Designing a minibinder against a Streptomyces peptidase S1 domain-containing protein

The target is a peptidase S1 domain-containing protein from Streptomyces, possibly a single domain of it.

Target sequence: MVIRGKAVCSSGFSAFSPATNRYYMITAAHCVNGVGDTITNAVGTPIGRVIDVQQSPDSALVELFPEVGAVDWVFTGYGVGLDPSGRKVMSEGRPFEGELLCANGALLGEMCGAKVTKVDQYVKSEATGYVRHVNKVEQVAGRTLAGSGDSGGSVFTYGMDGKVSARGILSMSIHGYNCKNPLPTGNKTRPGCSEHAWITNIYENTTSHNNVVKSLRVQAFDR

Starting binder sequence: MSSVEKALKLIDEIEDEKVRKKMKKKFEETVKKIEDDGLLVDINIVEQGDLLMINIFGKKSEKDKEADQYKLLAYVKDNNKFYFQKRFRS

All structures and effects here are computed rather than measured, and each outcome reflects how a prediction model rates the interface.

1. With the starting binder as the baseline, what does F57R/R89M do in strand 2 and a loop? Result: It is predicted to weaken binding greatly. In the baseline, binder F57 rests against target G159 and M160, while binder R89 only grazes target R167. The variant cannot be placed reliably on the target. Replacing an aromatic ring with a charge beside methionine is the likelier cause, though the two changes are not separated.

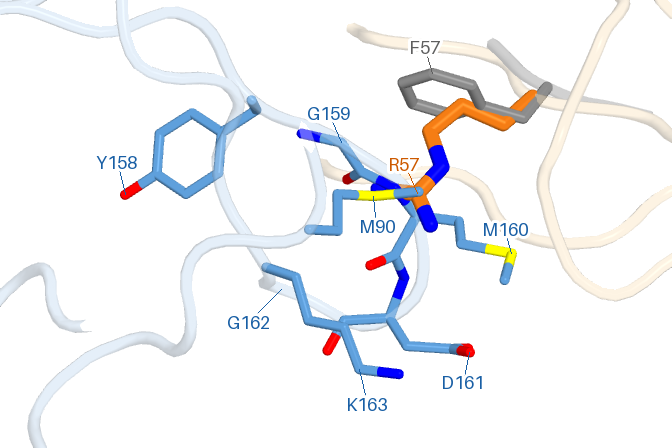
F57R, laid onto the baseline pose near target Y158, G159, M160 and D161, with the old side chain gray, the new one orange and target residues blue. Each close-up shows one of several predicted models, with close polar atoms joined by dashes; the text goes by what most predictions agree on, which may be fewer bonds.

2. How does D42I/A74F, in binder strands 1 and 3, compare with the baseline? Result: It scores below the baseline. Binder F74 reaches target L100, C112 and G113, where alanine only brushed L100. However, binder I42 loses the aspartate's hydrogen bond to the target D161 backbone and most of its contact with M160. The binder shifts, gaining contacts around target Y158 and G159 but losing those of its N44 with Y158 and its V46 with C112, plus its Q48 bond to the C112 backbone. The new contacts apparently fail to repay the displaced ones.

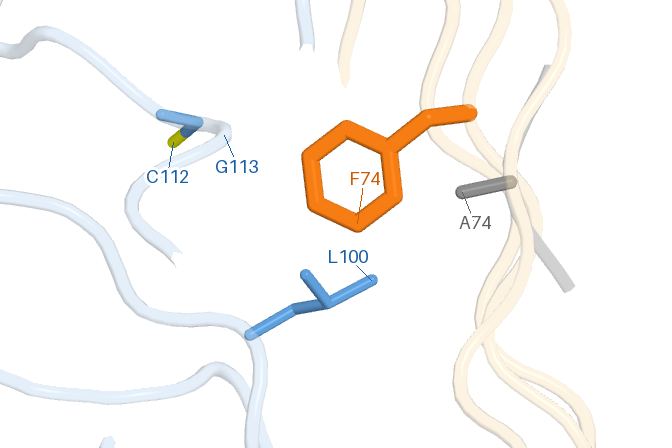
A74F beside target L100, C112 and G113.

3. What happens with D42N/L72R, also in strands 1 and 3? Result: The modelled interface deteriorates. Binder N42 hydrogen-bonds to target D161 and removes a like-charge pairing, but gives up the backbone bond there and the contact with M160. Binder R72 keeps leucine's contact with target L100 and adds hydrogen bonds to its backbone and to T157. These mostly favorable-looking contacts do not explain the decline.

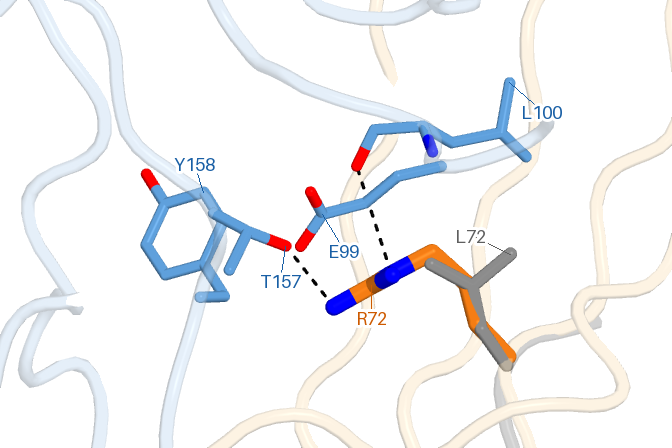
L72R with target E99, L100, T157 and Y158.

4. What is the effect of Q85H in strand 4? Result: This change is predicted to impair binding. Binder Q85 lies against target E99 and hydrogen-bonds to the L100 backbone. Histidine touches target F96 and E99 but lacks that bond, which suggests that glutamine's flexible amide reaches a backbone partner the ring cannot.

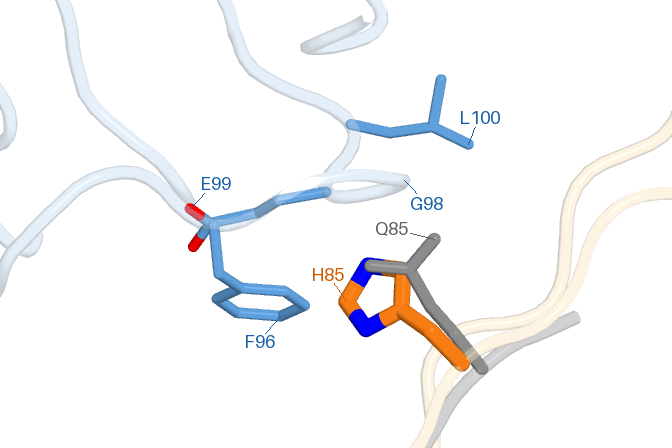
Q85H among target F96, G98, E99 and L100.

5. How does the complex respond to L51S in strand 2? Result: Serine is predicted to destabilize it severely. Binder L51 sits against target C112, and the variant has no dependable modelled position. A small polar side chain probably cannot supply the nonpolar cover that leucine gives this patch.

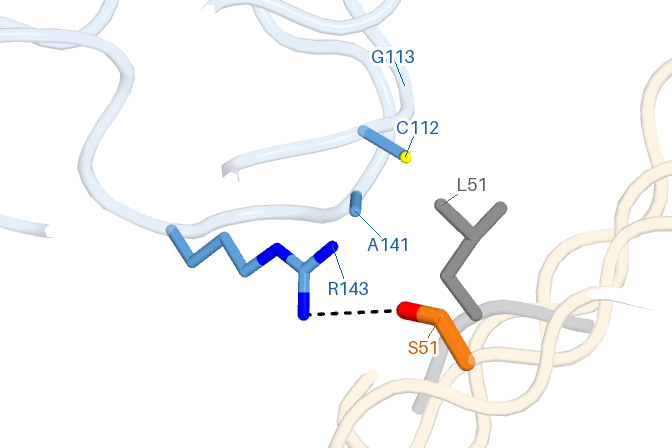
L51S near target C112, G113, A141 and R143.

6. What follows from E66R/L72M, in a loop and strand 3? Result: The pair is predicted to weaken binding. Binder position 66 skims target M160 before and after, and M72 meets target L100 as leucine did. Nearby, binder Q85 gains contact with target F96 but loses its bond to the L100 backbone. This echoes Q85H and hints again that the bond matters, though neither change can be singled out.

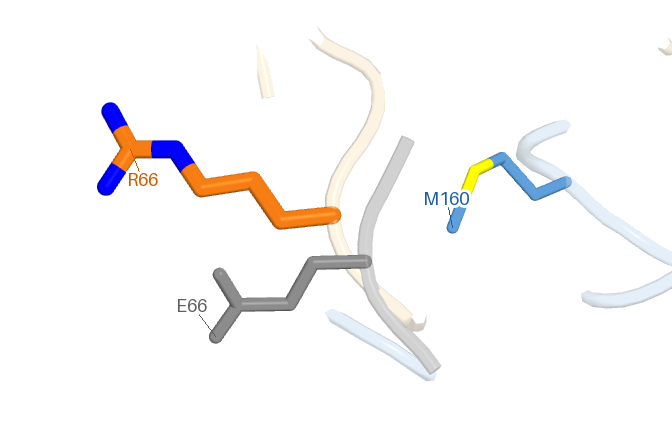
E66R next to target M160.

7. Where does K18E/V76L, in helix 2 and strand 3, leave the design? Result: It scores far below the baseline. Binder position 18 has no lasting target contact in either form, and L76 touches target V140 and A141 just as valine did. Yet binder V46 leaves target C112, and binder Q48 loses its hydrogen bonds to target E110 and R143. The larger leucine may nudge strand 1 out of place, but an indirect effect of the charge reversal is also possible.

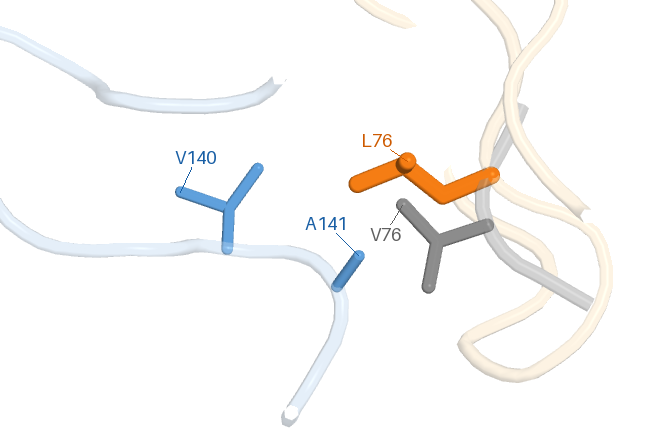
V76L alongside target V140 and A141.

8. What does N44D do in strand 1? Result: It is predicted to impair binding. Binder N44 leans on target Y158, whereas aspartate hydrogen-bonds to the target D161 backbone. Binder D42 loses its own bond to that backbone and its contact with target M160, and binder V46 parts from target C112. Although binder M53 and N55 now reach Y158, another negative charge near the target's acidic D161 is plausibly unfavorable.

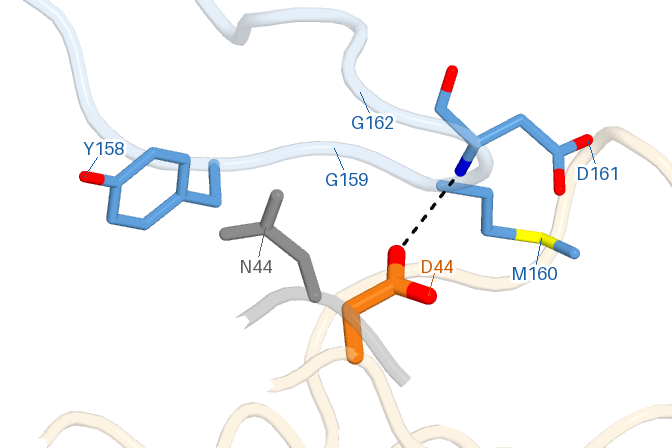
N44D with the target stretch from Y158 to G162.

9. How does V46T/Q85E, in strands 1 and 4, fare? Result: The modelled interface deteriorates sharply. In the baseline, binder V46 contacts target C112 and Y158, and binder Q85 bonds to the target L100 backbone. No trustworthy arrangement emerges for the variant. Threonine brings a hydroxyl into a nonpolar contact, while glutamate removes a hydrogen-bond donor and puts a negative charge beside target E99. Either could be responsible.

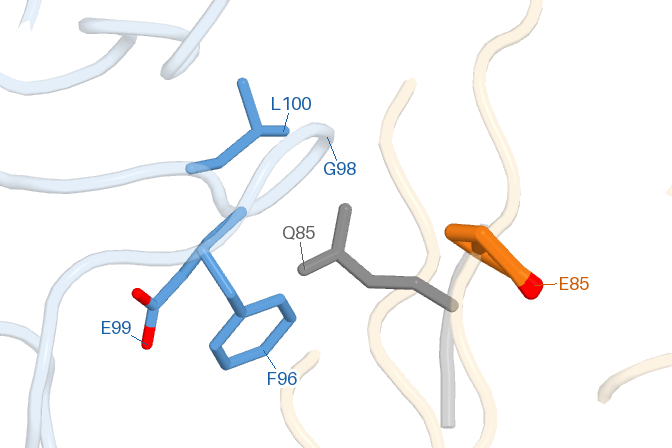
Q85E near target F96, G98, E99 and L100.

10. What comes of A67G/F84E, in a loop and strand 4? Result: The pair is predicted to improve binding and becomes the baseline. Binder A67 rested on target M160, which glycine hardly reaches, and binder position 84 has no persistent target contact either way. Binder R87 gains contact with target F96, while target D161 loses its backbone bond with binder D42 and its salt bridge with binder K59. These contacts do not readily explain the gain, and neither change can take the credit alone.

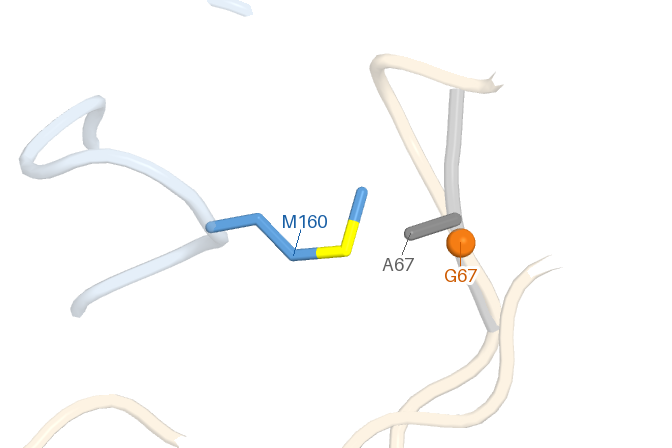
A67G beside target M160.

11. On this new baseline, what does D42A do in strand 1? Result: Predicted binding is essentially unchanged, and the change is not kept. Alanine preserves the contact with target M160 and removes a negative charge near target D161. The aspartate's backbone bond is already absent from this baseline, so its carboxylate may have little left to contribute.

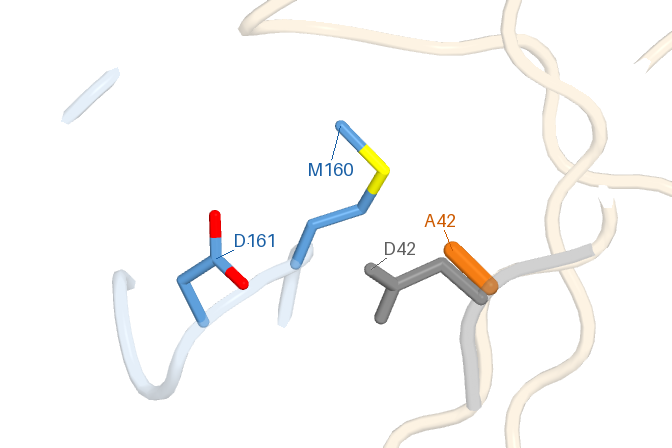
D42A with target M160 and D161.

12. What happens with Q48L in strand 1? Result: It is predicted to weaken binding substantially. Binder Q48 hydrogen-bonds to target E110, R143 and the C112 backbone. Leucine touches E110 and C112, and its backbone bonds to R143, but its side chain cannot form hydrogen bonds. Binder V46 and V76 also lose target C112 and V140, respectively. A new salt bridge from binder D50 to target R143 apparently cannot make up for the missing amide.

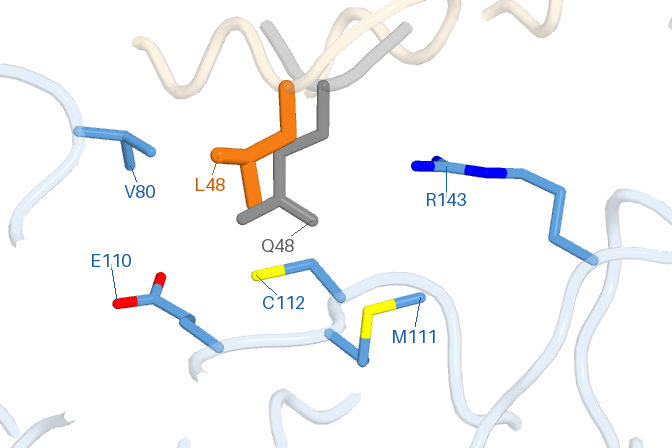
Q48L among target V80, E110, M111, C112 and R143.

13. How does N44F in strand 1 affect the complex? Result: It is predicted to stabilize the complex and joins A67G/F84E in the baseline. Asparagine contacted only target Y158, while phenylalanine keeps that contact and extends to D161 and G162. A broad, uncharged ring probably suits the tyrosine and the backbone left accessible by glycine, in contrast to the aspartate tried earlier.

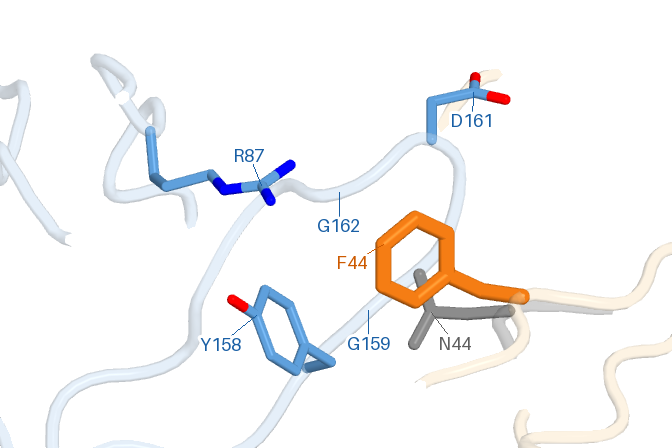
N44F near target R87, Y158, G159, D161 and G162.

14. What about F44W at the same position? Result: The variant scores level with the baseline, so F44 stays. Tryptophan covers the same target residues, Y158, D161 and G162, and binder E66 picks up a contact with target M90. Phenylalanine seems already to cover the useful surface.

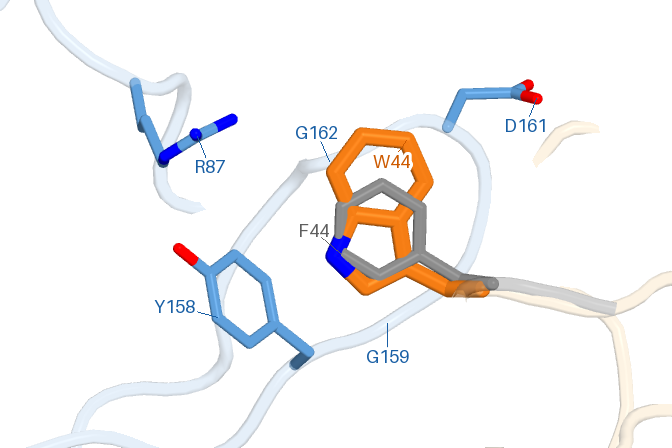
F44W with target R87, Y158, G159, D161 and G162.

15. What is the effect of F57V in strand 2? Result: The modelled interface deteriorates markedly. Valine still touches target G159 and M160, but the surroundings rearrange. Binder F44 loses target D161, binder K59 loses M160 and binder S90 loses F96, despite new contacts from binder V41, D42 and E66. Since valine is also nonpolar, the ring's size and shape probably matter, a reading consistent with the F57R variant.

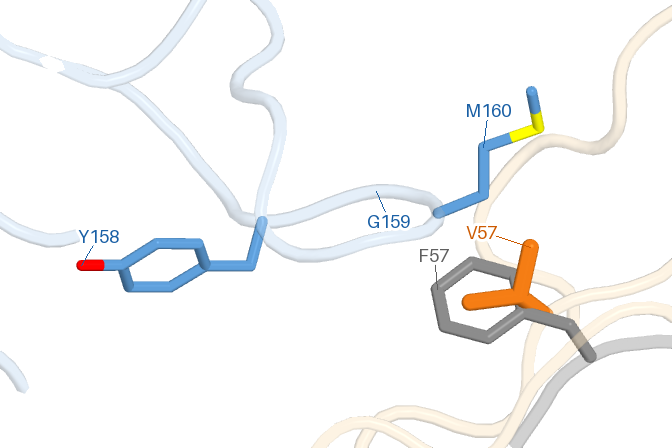
F57V beside target Y158, G159 and M160.

16. How does F44N/E66R, in strand 1 and a loop, compare? Result: It scores below the baseline. Binder N44 retains target Y158 but gives up the ring's contacts with D161 and G162. Binder R66 only brushes target M90 and M160, much as glutamate brushed M160, and binder S90 leaves target F96. Because N44F alone was predicted to help, its reversal is the likely cause.

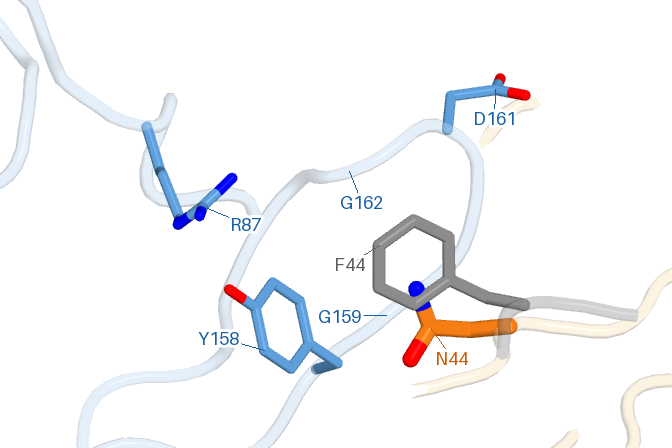
F44N alongside target R87, Y158, G159, D161 and G162.

17. What follows from Q48G in strand 1? Result: Glycine is predicted to impair binding severely. The binder's backbone bond to target R143 survives, but the side-chain bonds to target E110, R143 and the C112 backbone vanish, along with close contact with Y78 and C112. Together with Q48L, this suggests that the site depends on both glutamine's reach and its ability to donate and accept hydrogen bonds.

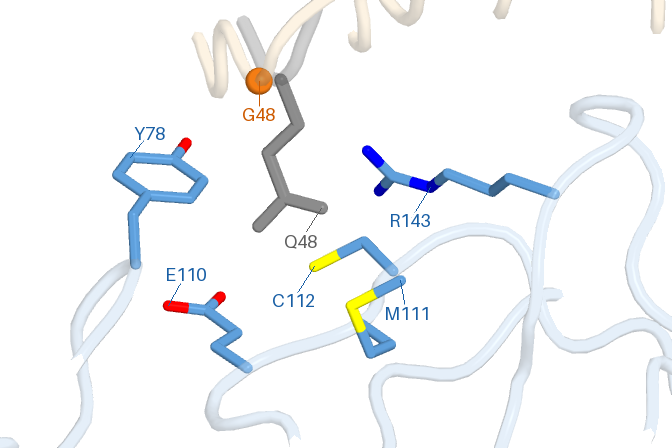
Q48G among target Y78, E110, M111, C112 and R143.

18. What does F44Y/E66K do in strand 1 and a loop? Result: The modelled interface holds about steady, and the baseline is retained. Binder Y44 keeps the ring contacts with target Y158, D161 and G162 and adds a hydrogen bond to target R87. Binder K66 stays peripheral, grazing target M90 and M160. The extra bond may merely replace one to water, or the two changes may offset each other.

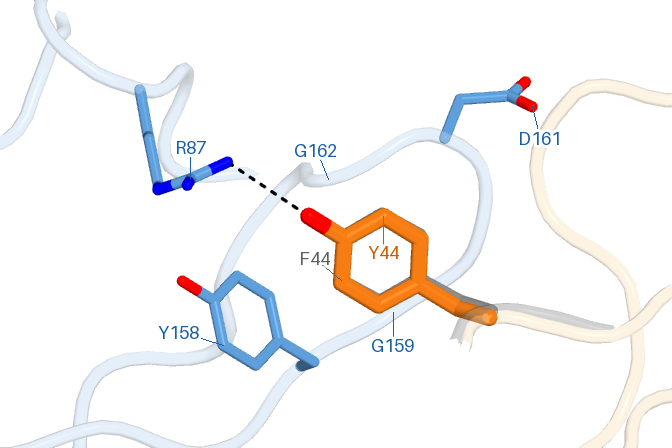
F44Y near target R87, Y158, G159, D161 and G162.

The best design overall carries N44F/A67G/F84E. It scores far above the starting binder, and its interface is predicted with confidence.

Final binder sequence: MSSVEKALKLIDEIEDEKVRKKMKKKFEETVKKIEDDGLLVDIFIVEQGDLLMINIFGKKSEKDKEGDQYKLLAYVKDNNKFYEQKRFRS

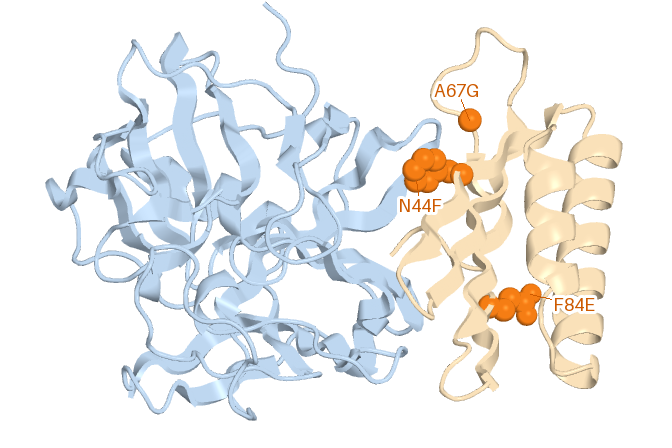
The whole final complex, with the target pale blue, the binder pale orange and the changes N44F/A67G/F84E as orange spheres.

The predictions favor a binder whose strands cover several neighboring patches of this target. Around target C112, they favor glutamine at binder position 48, bonding to target E110, R143 and the C112 backbone, flanked by nonpolar binder V46 and L51. Along target Y158 to G162, they favor aromatic rings: phenylalanine at binder position 57, and phenylalanine at 44, where tryptophan and apparently tyrosine do about as well. At target L100, they favor a hydrogen bond from binder Q85 to the backbone, with binder L72 alongside. Binder V76 and Y83 add contact with target V140. Binder G67 and E84 are favored as a pair, for unclear reasons.

The predictions argue against removing the amide at binder position 48 or 85, shrinking the side chain at 57, making 51 small and polar, or placing aspartate at 44. Extra bulk at binder position 74 or 76 is also suspect, although it appears only in paired changes. Across these variants, added contacts often fail to improve predicted binding, especially when those around target C112 are disturbed.